The binder covered an arginine-rich face of the Holliday junction resolvase from a Hadesarchaea archaeon, made up of a helix, a neighbouring strand and a loop. The starting design was a 63-residue helical minibinder.

Target sequence: MVTPKSRGTRWEYRVAYRFERWGYQWKRSGSSLGSYDLLILRDGRPRFLVSCKKTMGDRLYVPLSEVEELEREARGFGAKPLLCFGFRRTSPLVCEPGKLRKSGGESYRLERGDGEPLDEWLERREGRCRRG

Starting binder: MSEEEEEEEEELEEAFEELMDELMRKYGPAHERELARAFGEAEDEEDYASRFRILRRLARRLA

Modelled complex:
């Protein structure tokens, strides 16, 4: 039976694979209380700190405090913070914290039209690293 | 797509997710990288027959 925890772990794997396909290494966070789910590295150096969000619904809400913590931890690693998110039957989407839209002042809201496909974001950033 | 085809696809999607959960339960900590790669490759396929084939091949390899 599918559970919310197993869905979250599968989502982390899907996101990690996309980065790996573009030449990155990854580690999952060992802490369920941290602000990030994945540490993304290249050449042994931290590059991104990723929060992974998945819902079967139409909208995701992310508290402002959670995003602020992600940004703070990313600065500690010398990495850029990212939110990688998805909805039912979507490939991973990505949004940088600075492009999030607030909803009611206490959280950010994400919908299918927000962000962009992670593969396209990575392609723009890495260019010729991916075959195809 | 007909309503019957949508129901079949939903059943396939659920079966696919259950197989992934089973593989994570059986092999998760020790084979995390292999699972992530196989899950990503399977999800990139357009049809469920190919998706299941990838996961079943992984299961045989790890057994």

The target helix presented S6, T9, R10, Y13, R14, Y17, R18, E20 and R21, the strand W26 and R28, and the loop R88 and R89. All structures and binding outcomes here were computed, and none was measured. Each mutant was built on and compared with the reference, the best design up to that point. Replacements always refer to the binder.

## Mutant 1: E17A + M24E

In the binder's first helix, E17 formed a salt bridge with target R10, while M24 lay against target S6, T9, R10 and Y13. Predicted affinity fell sharply, and no reliable complex emerged. Burying a charge in place of methionine was plausibly costly, but the two effects could not be separated.

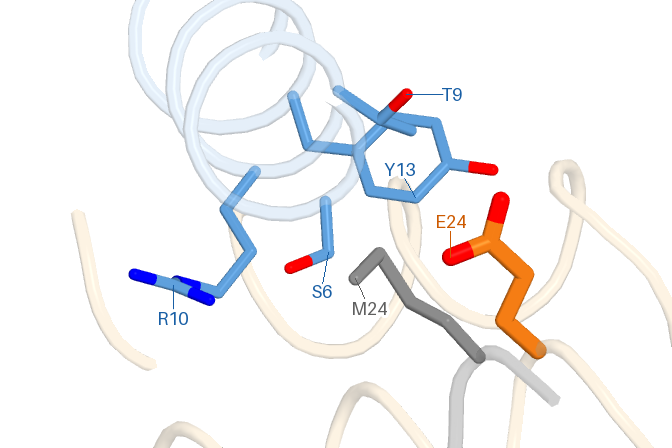
M24E overlaid on the earlier pose beside target S6, T9, R10 and Y13, with the old side chain gray, the new one orange and target residues blue. Each close-up shows one of several predicted models, with close polar atoms joined by dashes; the text counts only contacts that most of the models share.

## Mutant 2: E10A

Binder E10, in the first helix, only grazed target R88 and R89. The mutant scored level with the reference and was not kept. Alanine made no lasting contact, while binder E9 gained a salt bridge to target R89, perhaps covering a small loss.

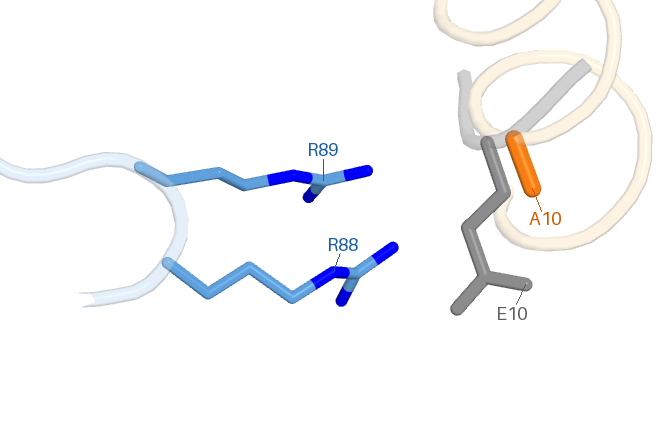
E10A beside target R88 and R89.

## Mutant 3: R33E + D44E

In the second helix, R33 brushed target W26, and D44 formed salt bridges with target R18 and R21. The pair was expected to reduce affinity greatly, and the binder's placement became uncertain. Either the charge reversal or the longer acid could have been responsible.

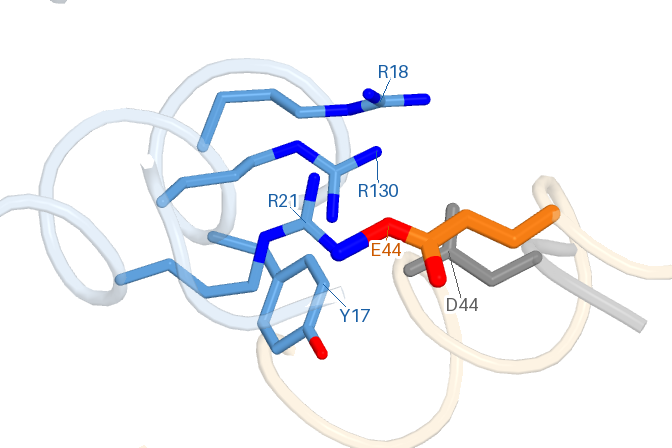
D44E with target Y17, R18, R21 and R130.

## Mutant 4: E17N

Binder E17 rested against target R10 and paired with its charge. With asparagine, predicted affinity rose, and this mutant became the reference. N17 kept the packing without the salt bridge. Since binder D21 already paired with that arginine, a neutral amide may have relieved repulsion between neighbouring acids.

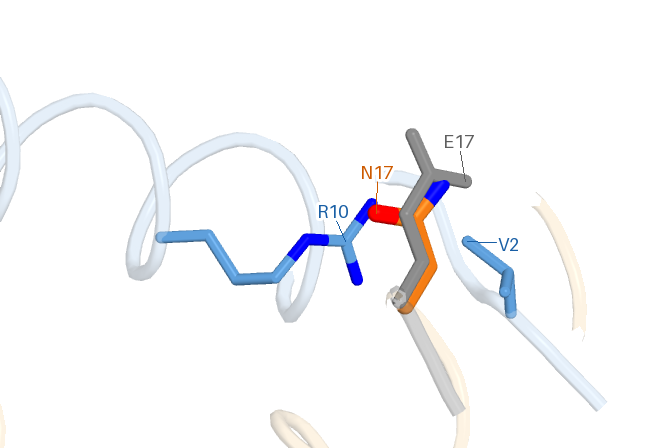
E17N near target V2 and R10.

## Mutant 5: F39Y

F39, in the second helix, leaned on target Y13. Tyrosine outperformed it in silico and was carried forward. Y39 packed against target R10 and R14 and hydrogen-bonded to R10, so the added hydroxyl probably suited this polar spot. Binder M20 gained contact with target Y13 as binder L35 lost it, and binder E13 gave up a salt bridge to target R88.

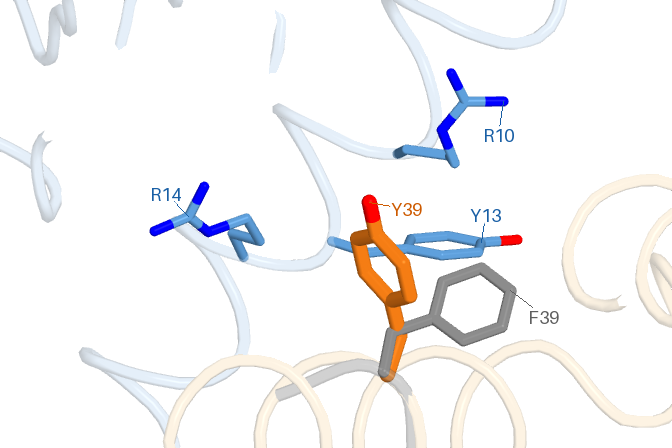
F39Y among target R10, Y13 and R14.

## Mutant 6: N17D

Binder N17 lay against target R10. Aspartate scored below the reference, so asparagine stayed. D17 restored the salt bridge and binder E43 gained one to target R18, while binder M24 lost contact with target T9. Both acids had now trailed the amide, suggesting that charge here cost more than its salt bridge returned.

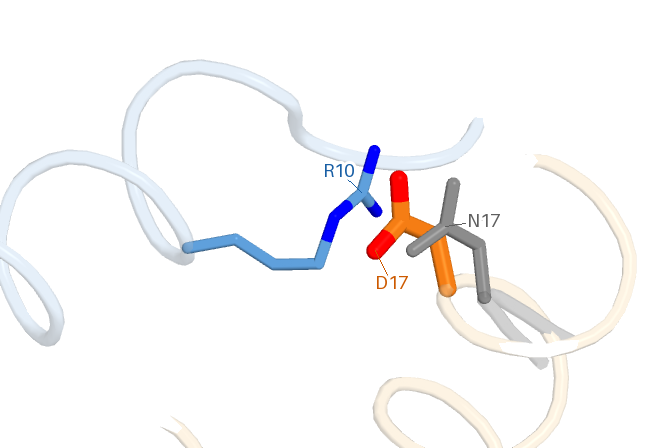
N17D next to target R10.

## Mutant 7: A36V + E43P

In the second helix, A36 nestled against target Y13 and W26, and E43 formed a salt bridge with target R14. The mutant underperformed badly in silico and yielded no dependable pose. Valine may have crowded the rings, or proline may have distorted the helix.

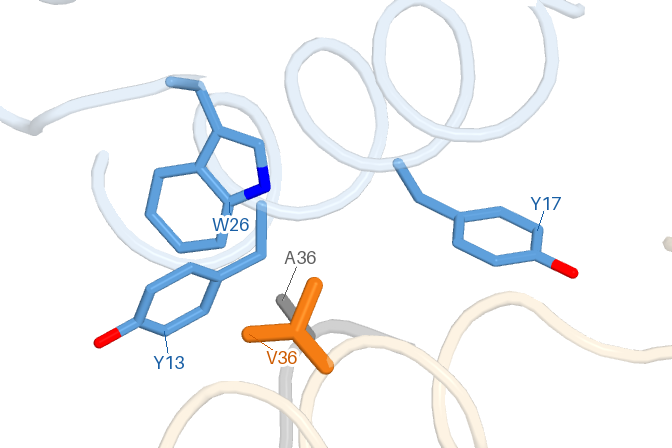
A36V with target Y13, Y17 and W26.

## Mutant 8: R37G

Binder R37, also in the second helix, packed against target Y17 and paired with target E20. Glycine brought a steep fall in predicted affinity and left the complex unresolved. The likely causes were the loss of both interactions and glycine's tendency to loosen helices.

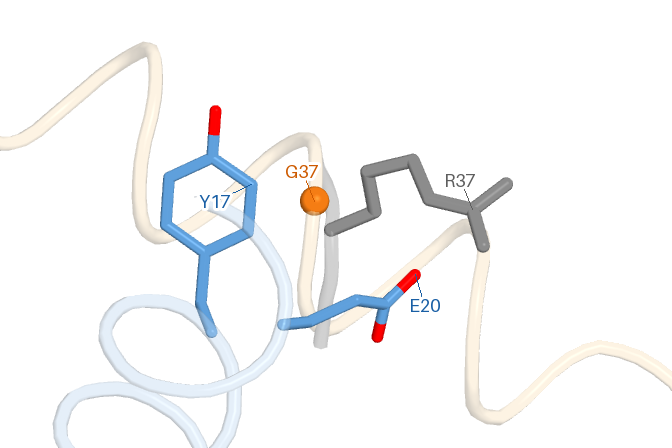
R37G beside target Y17 and E20.

## Mutant 9: E32L

Binder E32, in the second helix, sat against target Y13 and W26 and formed a salt bridge with target R28. Leucine scored far below the reference, with no credible binding arrangement. Nonpolar packing apparently could not substitute for pairing with the arginine.

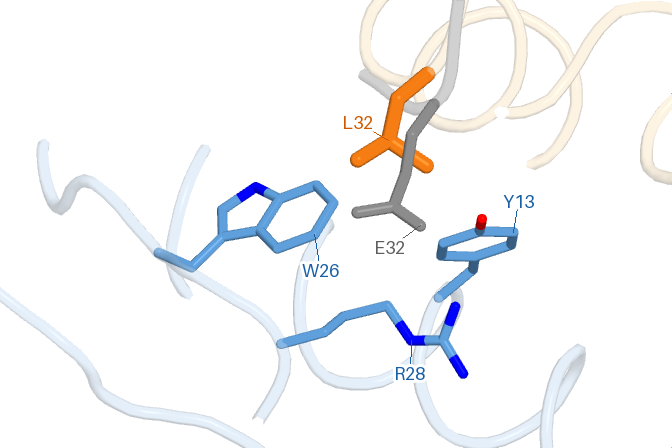
E32L near target Y13, W26 and R28.

## Mutant 10: E32D

Here the same glutamate, touching target Y13, W26 and R28, was shortened by one carbon. Predicted affinity was essentially unchanged, and the reference kept E32. D32 retained the ring contacts and salt bridge, packed against target R28 and hydrogen-bonded to target Y13, which binder L35 also touched again. Charge seemed to matter more than length.

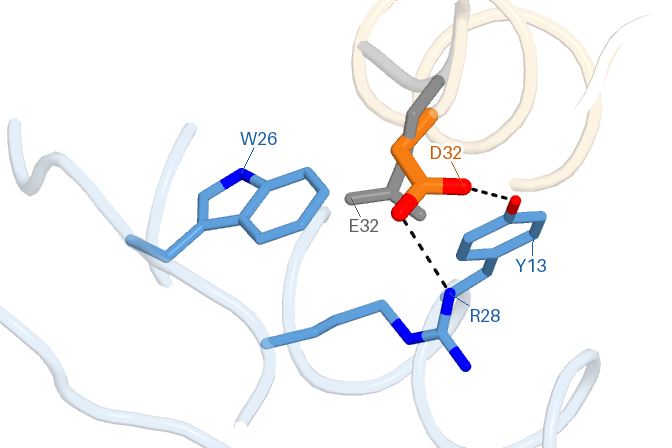
E32D with target Y13, W26 and R28.

## Mutant 11: E9F + M24L

Binder E9, in the first helix, skimmed target R89, while M24 spanned target S6, T9, R10 and Y13. The combination was expected to reduce affinity and was dropped. F9 packed against target R89 and binder E6 gained a salt bridge to it, but L24 reached only target Y13. Branched leucine may have fitted less well than flexible methionine, although neither replacement was tested alone.

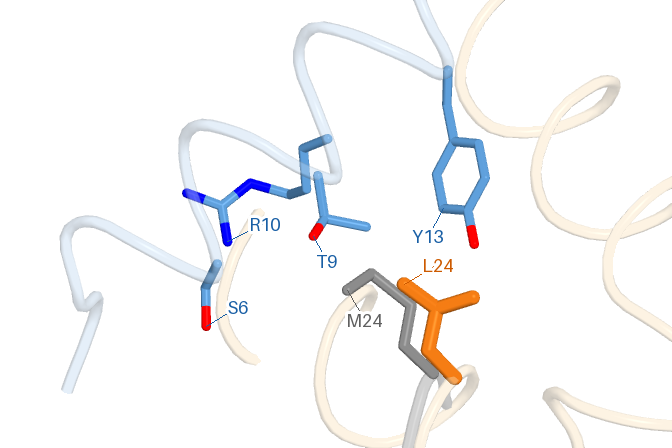
M24L facing target S6, T9, R10 and Y13.

## Mutant 12: D21G

Binder D21, in the first helix, hydrogen-bonded to target S6 and formed a salt bridge with target R10. Predicted affinity plunged, and the binder had no well-defined position. Glycine probably removed a polar anchor while also weakening the helix.

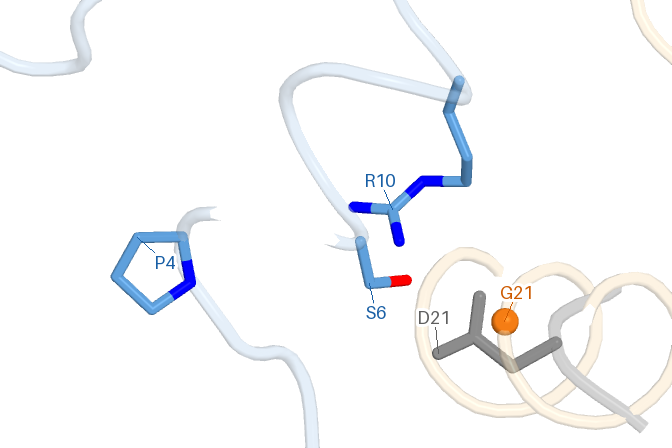
D21G near target P4, S6 and R10.

## Mutant 13: E32R

This replacement reversed the charge of the glutamate that lay on target Y13 and W26 and paired with target R28. It scored far below the reference and gave no trustworthy complex. Repulsion from R28 was a likely cause, consistent with only acids being tolerated among the residues tried here.

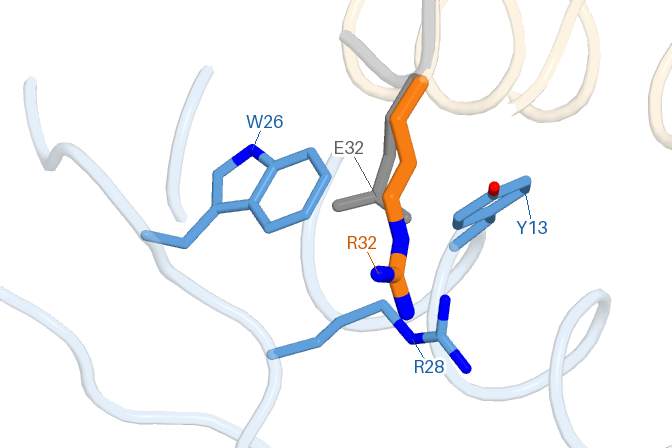
E32R overlaid on the earlier pose beside target Y13, W26 and R28.

## Mutant 14: L35M + R37K

In the second helix, L35 made marginal contact with target Y13, and R37 engaged target Y17 and E20. The mutant underperformed heavily in silico. M35 packed against target Y13, but K37 hardly reached Y17 and no longer paired with E20. Binder R33 took over that salt bridge and lost its hydrogen bond to the target W26 backbone. Binder D21 lost its bond to target S6, while binder E32 gained packing against target R28. Lysine may have been a poor substitute for arginine's broad, flat tip, though L35M could have contributed.

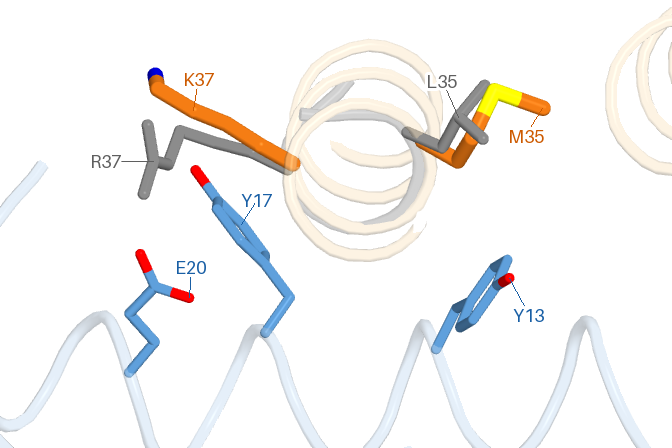
R37K and L35M with target Y13, Y17 and E20.

## Mutant 15: E9D + R33E

Binder E9 lightly touched target R89, and R33 lay against target W26, hydrogen-bonding to its backbone. Predicted affinity fell, and the reference stood. D9 made no persistent contact, E33 kept only the packing, and binder E32 gained packing against target R28. The missing backbone bond may have mattered, but its effect was not isolated.

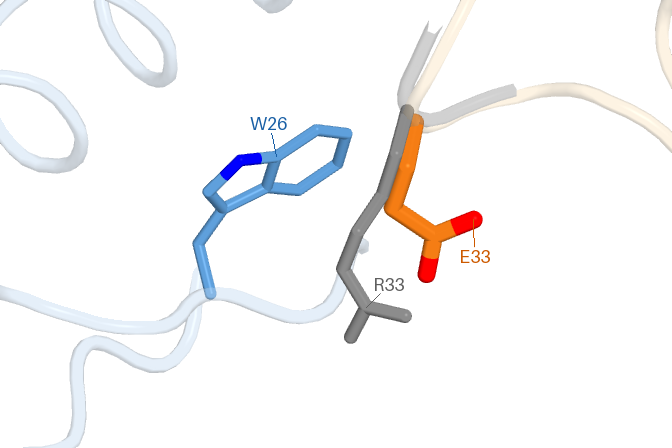
R33E next to target W26.

## Mutant 16: E10D + E43S

Binder E10 had no stable target contact, while E43 packed against target R14 and paired with its charge. The mutant scored above the reference and replaced it. D10 formed salt bridges with target R88 and R89, and S43 kept the packing against R14 without a salt bridge. Better pairing with the loop may have helped, but the gain could not be assigned to either replacement.

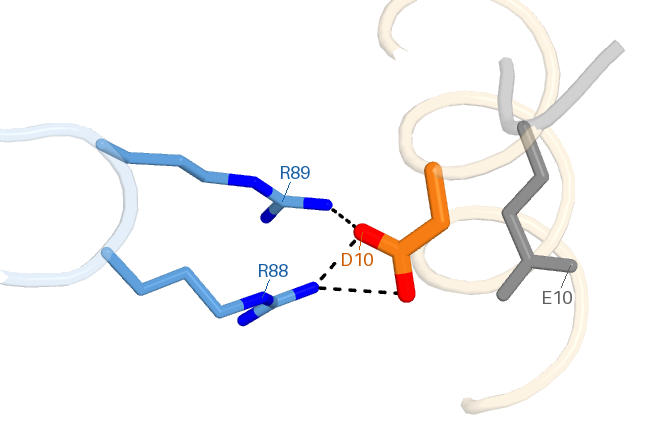
E10D beside target R88 and R89.

## The resulting design

The best design overall carried E10D + E17N + F39Y + E43S. Its predicted affinity was far above that of the start, and its interface was modelled with confidence.

Final binder: MSEEEEEEEDELEEAFNELMDELMRKYGPAHERELARAYGEASDEEDYASRFRILRRLARRLA

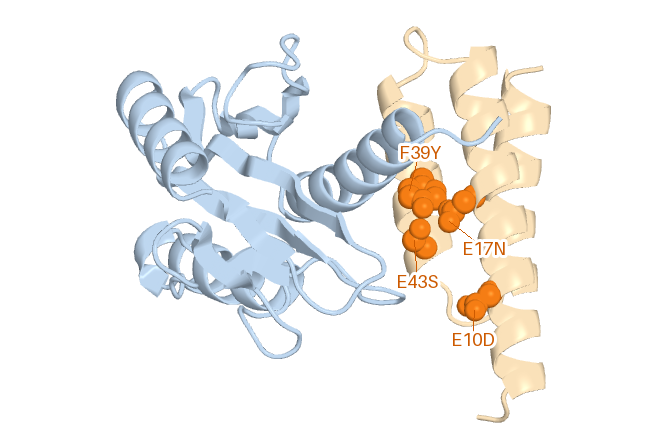
The final complex, with the target pale blue, the binder pale orange and side chains that differ from the start as orange spheres.

## What the predictions favored

Around target R10, the predictions favored an acid at binder position 21, a neutral amide at 17 and tyrosine at 39. Across the target helix, they favored arginine at 37 facing target Y17 and E20, and an acid of either length at 32 facing target R28.

Paired replacements gave weaker support for keeping flexible M24 and small A36 against target Y13, R33 beside target W26, and D44 between target R18 and R21. D10 near the target's arginine loop and S43 beside target R14 were favored as a pair.

The replacements to avoid were glycine at 21 or 37, leucine or arginine at 32, and a return to an acid at 17. Despite the target's many arginines, an extra salt bridge did not reliably raise predicted affinity, and the models favored well-placed acids among neutral, closely packed side chains.